The target is an SCP domain-containing protein from Bacillota, possibly a single domain of it. The site considered here spans short strands, helices and the loops beside them. The binder is a nanobody, and both chains are numbered sequentially, with no antibody scheme.

Target sequence: MNRRKMAGLAAALMLMTFALIHTHAALRRVPEGMKTEQGEWTTKSKKDKEKDEESWQQEMLDSVNAARKKAGVAPLELDKKVGKAAQLRANECKQSYDHTRPNGKKSKTALDDAGVSYSWWGENINEKQKTVQSTMQSWMESKGHKANILNEKYTKVGFGRAKDESGSYYWVQMFAKTK

Starting nanobody: QVQLQESGGGLVQAGGSLRLSCAASERTDDIYAMGWFRQGPGKEREFAAAIILSLGVTYYADSVKGRFTISRDNDKNTVYLQMNSLKPDDTAVYYCAAEEGGAGDWEDEEELYDYWGQGTQVTVSS

Every structure and binding outcome here is a computer prediction rather than a measurement. Each mutant is built from and compared with the working design, the best so far.

Q: The starting nanobody has no reliable placement on the target, so its CDR3 residue Gly101 has no known contacts. Is Gly101→Met predicted to bind better?

A: No, predicted worse. The placement stays uncertain, so no contacts explain the loss.

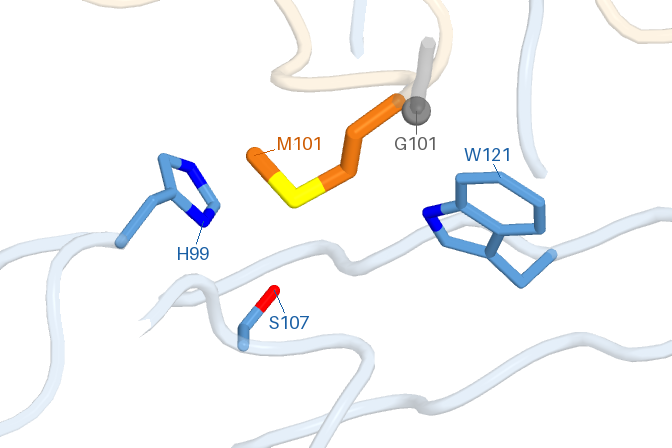
Gly101→Met with target His99, Ser107 and Trp121, showing the old side chain in gray, the new in orange and target residues in blue. Only one of the repeated predictions is pictured each time, with dashes for its possible hydrogen bonds; the discussion ignores those that don't recur across predictions.

Q: Were the binder to carry Asp105→Ser, at another CDR3 position without known contacts, how would it fare?

A: Likely worse than the working design. Again there is no dependable complex to interpret.

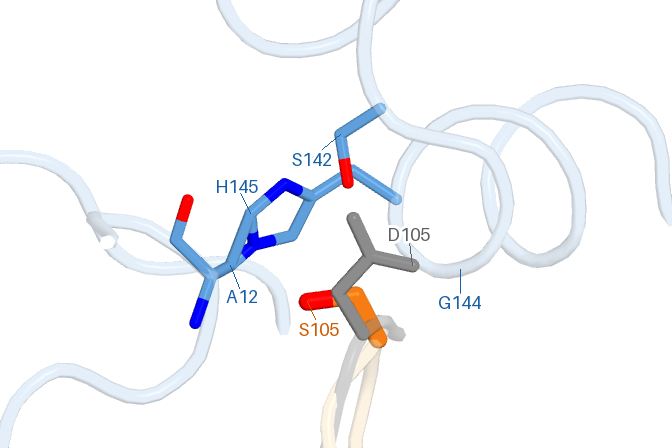
Asp105→Ser with target Ser142, Gly144 and His145, the old binder overlaid on the new pose.

Q: What is the predicted outcome of Ala103→Leu in the same unplaced loop?

A: An improvement, and it is kept. The binder now settles, with Leu103 lying against target His99 and Trp121 and its backbone hydrogen-bonding to that histidine. The larger nonpolar side chain probably anchors the loop on these rings.

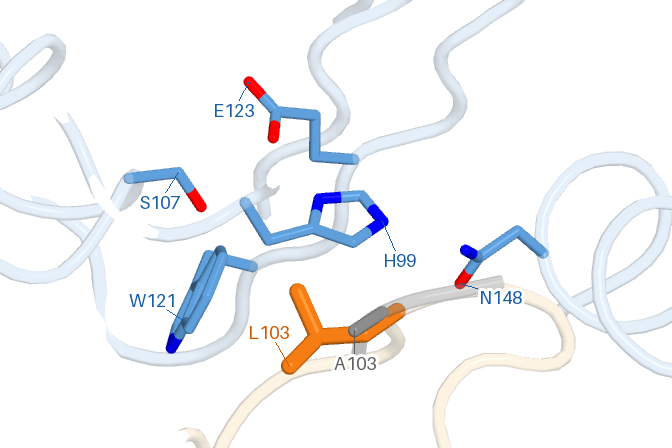
Ala103→Leu with target His99, Trp121 and Glu123.

Q: Does Leu103→Thr, replacing the residue that meets target His99 and Trp121, compromise recognition?

A: Yes, predicted recognition falls sharply and the placement becomes unreliable. Threonine is shorter and more polar, and presumably cannot cover the rings.

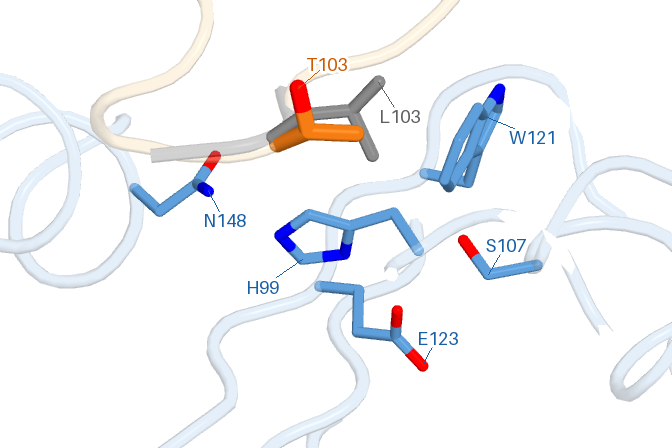
Leu103→Thr with target His99, Trp121 and Glu123.

Q: Tyr32 in CDR1 grazes target Trp120, Asn148 and nearby residues, while binder Asp105 brushes target Gly144 and His145. Up, down or flat: how does Tyr32→Arg + Asp105→Tyr affect predicted binding?

A: Down, steeply. No clear binding position survives, and the loss cannot be assigned to either substitution alone.

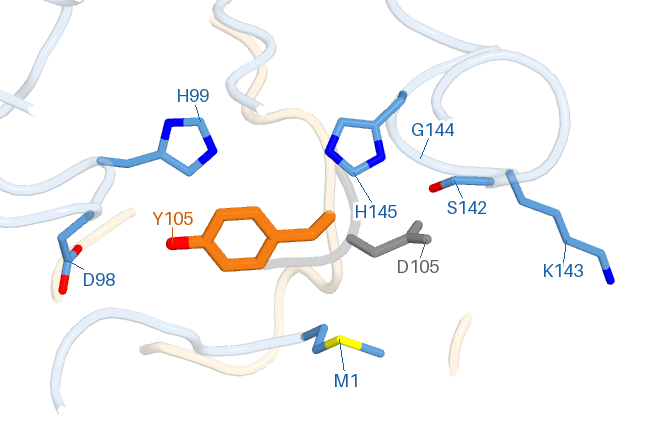
Asp105→Tyr with target His99, Ser142, Gly144 and His145.

Q: Is Leu103→Ser, again at the contact with target His99 and Trp121, predicted to bind better?

A: No, predicted far worse, with no settled placement. Alanine, threonine and serine all trail leucine, suggesting that this position needs nonpolar bulk.

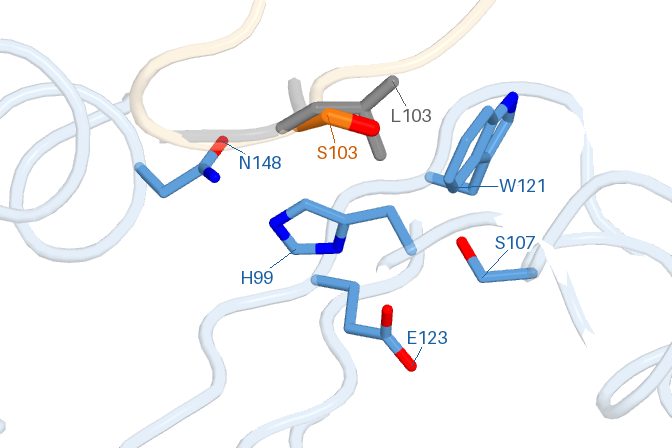
Leu103→Ser with target His99, Trp121 and Glu123.

Q: Binder Gly104 lightly touches target Glu123, Asn124, Gly144, His145 and Asn148. How would Gly104→Leu fare?

A: Likely far worse. The complex becomes uncertain, perhaps because this enclosed spot has no room for a side chain.

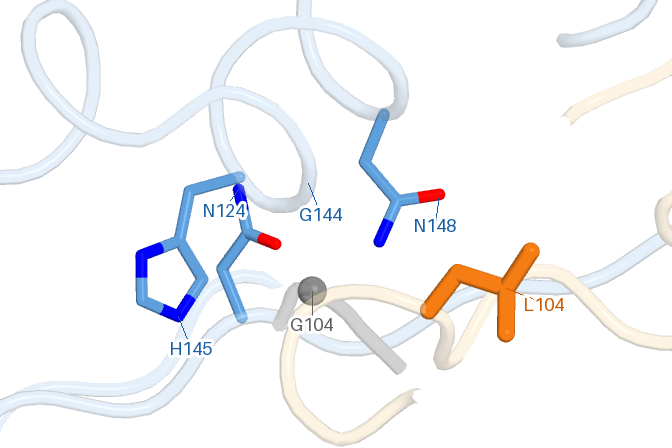
Gly104→Leu with target Asn124, Gly144, His145 and Asn148.

Q: Binder Gly101 now just reaches target Trp121. What is the predicted outcome of Gly101→Asn?

A: A large reduction, with the placement lost. Since methionine also did worse, the loop may need glycine's small size or flexibility here.

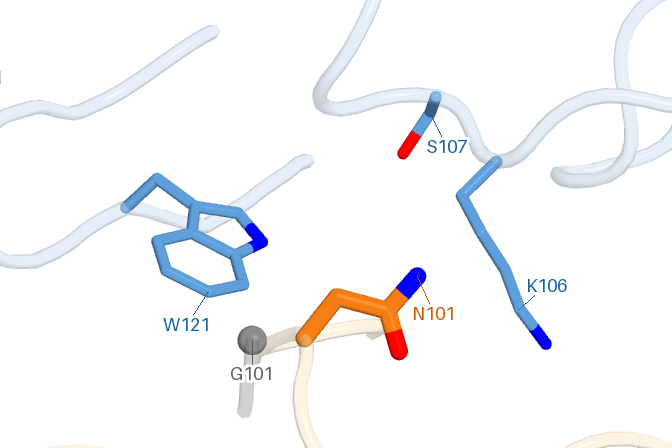
Gly101→Asn with target Lys106, Ser107 and Trp121.

Q: Leu112 in CDR3 rests against target His99. Does Leu112→Tyr compromise recognition?

A: No, predicted recognition improves, and this becomes the working design. Tyrosine keeps the contact and adds a hydrogen bond to target Asp98. A ring tipped with a hydroxyl seems to suit both neighbors.

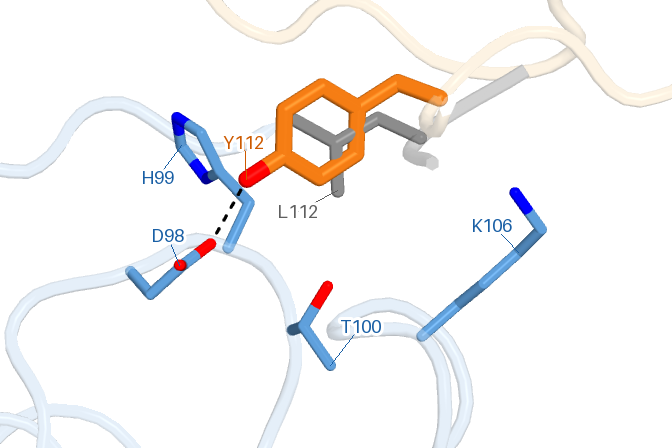
Leu112→Tyr with target Asp98, His99 and Thr100.

Q: Val57 in CDR2 leans on target Lys143. Up, down or flat for Val57→Asp?

A: Down, in the prediction. Aspartate still touches the lysine but forms no salt bridge. Binder Gly104 gains a backbone bond to target Glu123, while binder Leu103 loses its hydrogen bond to target His99 and binder Asp105 loses those to target Ser142 and Gly144. Valine may better suit the lysine's hydrocarbon stem.

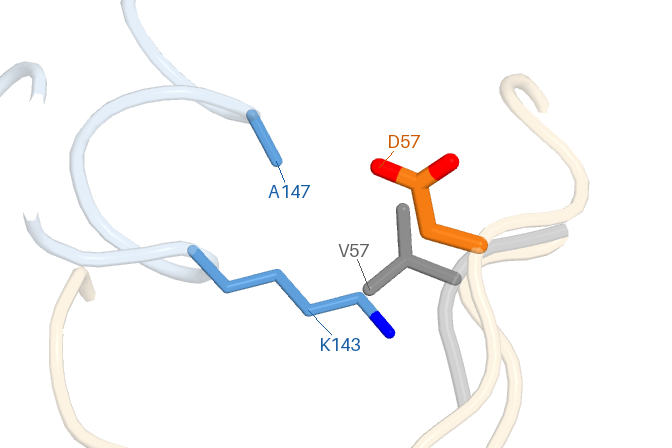
Val57→Asp with target Lys143 and Ala147.

Q: Binder Tyr112 hydrogen-bonds to target Asp98 and rests on target His99. Is Tyr112→Ser predicted to bind better?

A: No, predicted far worse. Serine holds no lasting contact, although binder Asp105 gains one with target His145. A hydroxyl apparently helps only on a side chain long enough to reach.

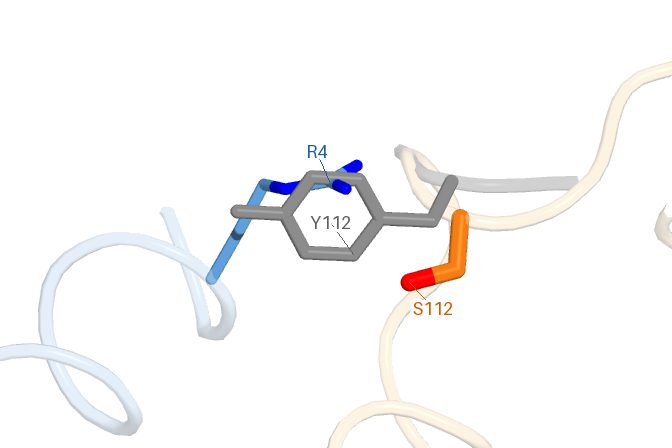
Tyr112→Ser with target Arg4, the old binder overlaid on the new pose.

Q: Ser54 in CDR2 touches target Lys153, and Trp106 in CDR3 both contacts and hydrogen-bonds to target His99. How would Ser54→Ile + Trp106→Ser fare?

A: Likely better, and both are kept. Ile54 lies against target Glu152 and Lys153, Ser106 only skims the histidine, and binder Asp105 gains contact with target His145. Added nonpolar contact or a less crowded CDR3 could be responsible, but neither substitution is tested alone.

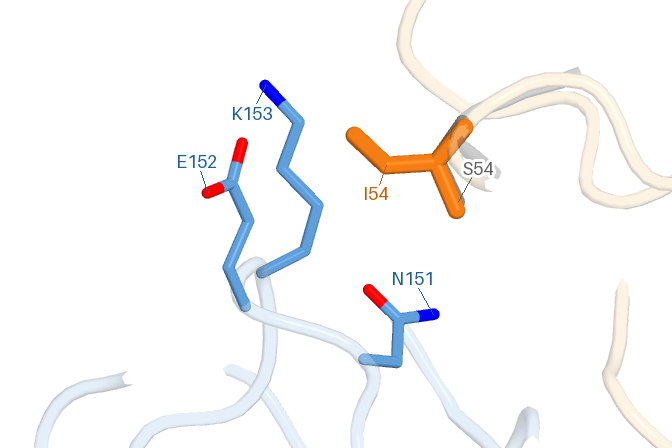
Ser54→Ile with target Asn151, Glu152 and Lys153.

Q: The backbone of Asp29 in CDR1 hydrogen-bonds to target Trp120, and binder Ser106 skims target His99. What is the predicted outcome of Asp29→Ser + Ser106→Asp?

A: A reduction. Ser29 only brushes target Trp120 and Lys153, and Asp106 has no stable partner. Binder Asp30 gains a salt bridge to target Lys153, but binder Asp105 loses contact with target His145. Either substitution could be the cause.

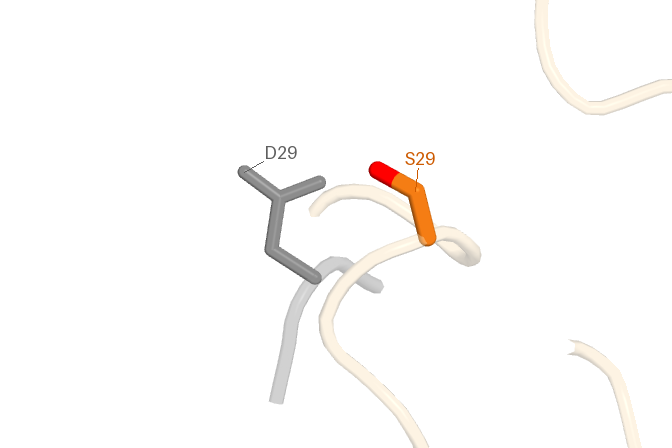
Asp29→Ser, the old binder overlaid on the new pose, with no target residue near enough to draw.

Q: Binder Asp105 now hydrogen-bonds to target Ser142 and the backbone of target Gly144, and touches target His145. Does Asp105→Ser compromise recognition in this setting?

A: Yes, predicted recognition drops greatly. Serine trades those contacts for a hydrogen bond to target His99. It also did worse earlier, so aspartate's reach and hydrogen-bond-accepting carboxylate probably matter.

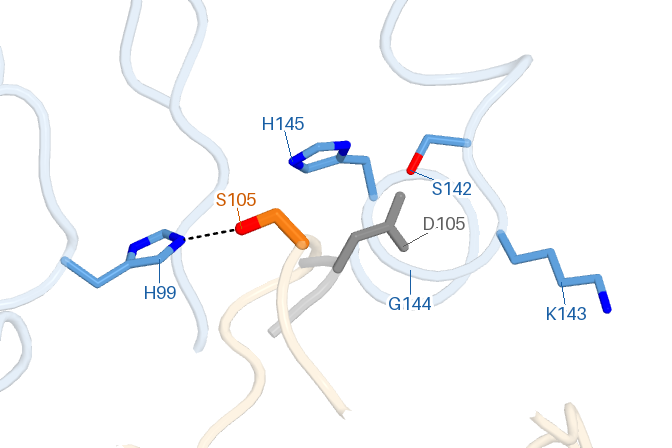
Asp105→Ser with target His99, Ser142, Gly144 and His145.

Q: Glu99 in the binder's CDR3 makes no persistent target contact. Up, down or flat for Glu99→Gln?

A: Up, in the prediction, and it is carried forward. Glutamine makes no lasting contact either, but neighboring Glu100 gains a salt bridge to target Lys106, while binder Ile54 loses contact with target Glu152. The benefit looks indirect: removing a charge may let the loop settle differently.

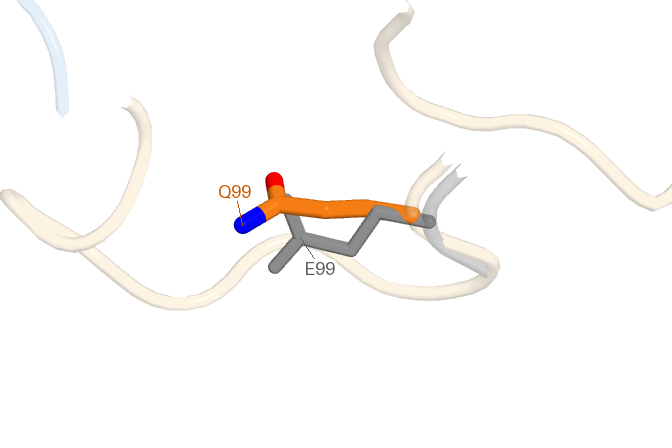
Glu99→Gln, with no target residue near enough to draw.

Q: Binder Asp29 still bonds to target Trp120 through its backbone. Is Asp29→Lys predicted to bind better?

A: No, predicted comparable, so aspartate stays. Lysine loses that bond and sits near the like-charged target Lys108, and binder Glu100 loses its bridge to target Lys106. However, binder Asp30 now touches and hydrogen-bonds to target Trp120, and binder Ile54 regains target Glu152. Gains and losses may cancel.

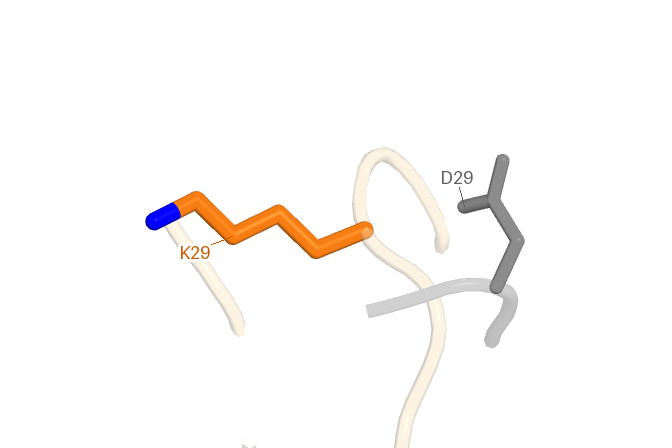
Asp29→Lys, the old binder overlaid on the new pose, with no target residue near enough to draw.

Q: Tyr59 in CDR2 rests on target Lys143 and hydrogen-bonds to the backbone of target Gly144. Binder Gly102 pairs backbone to backbone with target Trp121 and Glu123, and also bonds to target Asn148. How would Tyr59→Glu + Gly102→Asp fare?

A: Likely far worse. Glu59 merely grazes the lysine, while Asp102 keeps the backbone bonds and adds contact with the asparagine. Losing the tyrosine's contacts is a plausible cause, but a cost from crowding a charge against the target strand cannot be excluded.

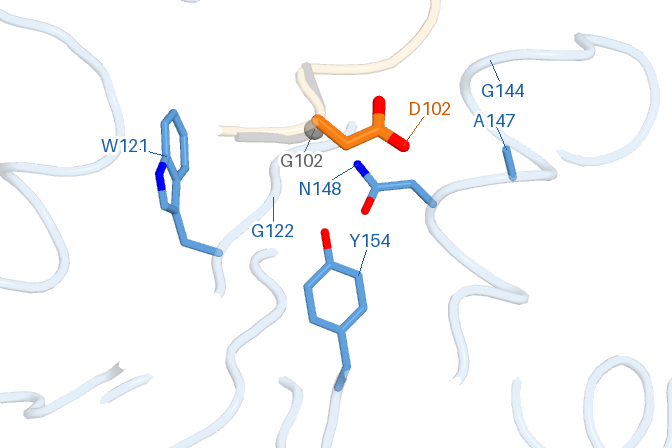
Gly102→Asp with target Trp121, Gly122 and Asn148.

The best design overall carries Ser54→Ile + Glu99→Gln + Ala103→Leu + Trp106→Ser + Leu112→Tyr. It is predicted to bind far better than the start, with a confidently modelled interface.

Final nanobody: QVQLQESGGGLVQAGGSLRLSCAASERTDDIYAMGWFRQGPGKEREFAAAIILILGVTYYADSVKGRFTISRDNDKNTVYLQMNSLKPDDTAVYYCAAQEGGLGDSEDEEEYYDYWGQGTQVTVSS

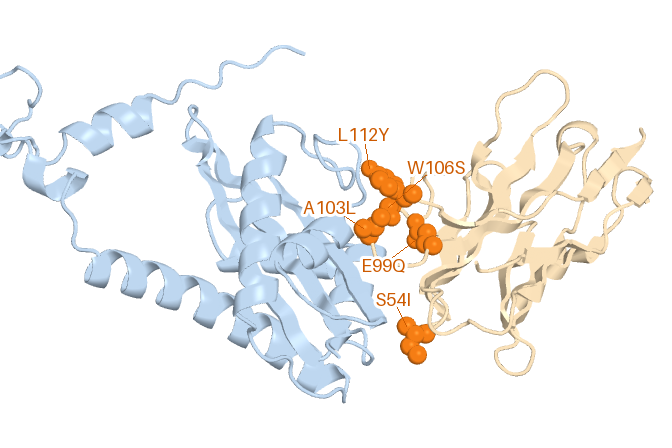
The final complex, with the target pale blue, the binder pale orange and side chains that differ from the start as orange spheres.

The predictions favor a CDR3 that lies along the target strand, with binder Gly102 and Gly104 making backbone bonds to target Trp121 and Glu123. They favor nonpolar bulk at binder position 103 against target His99 and Trp121, tyrosine at 112 to span target Asp98 and His99, aspartate at 105 beside target His145, and neutral glutamine over glutamate at 99. In the final model, binder Glu100 bridges to target Lys106 and Lys108, and binder Asp114 also to target Lys106. CDR2 supplies nonpolar and aromatic contacts, with Val57 and Tyr59 on target Lys143 and Ile54 on target Lys153.

The predictions disfavor replacing binder Gly101 or Gly104, putting small polar residues at binder positions 103, 105 or 112, and giving up CDR2's hydrocarbon contacts for acids, even where a target lysine lies next door.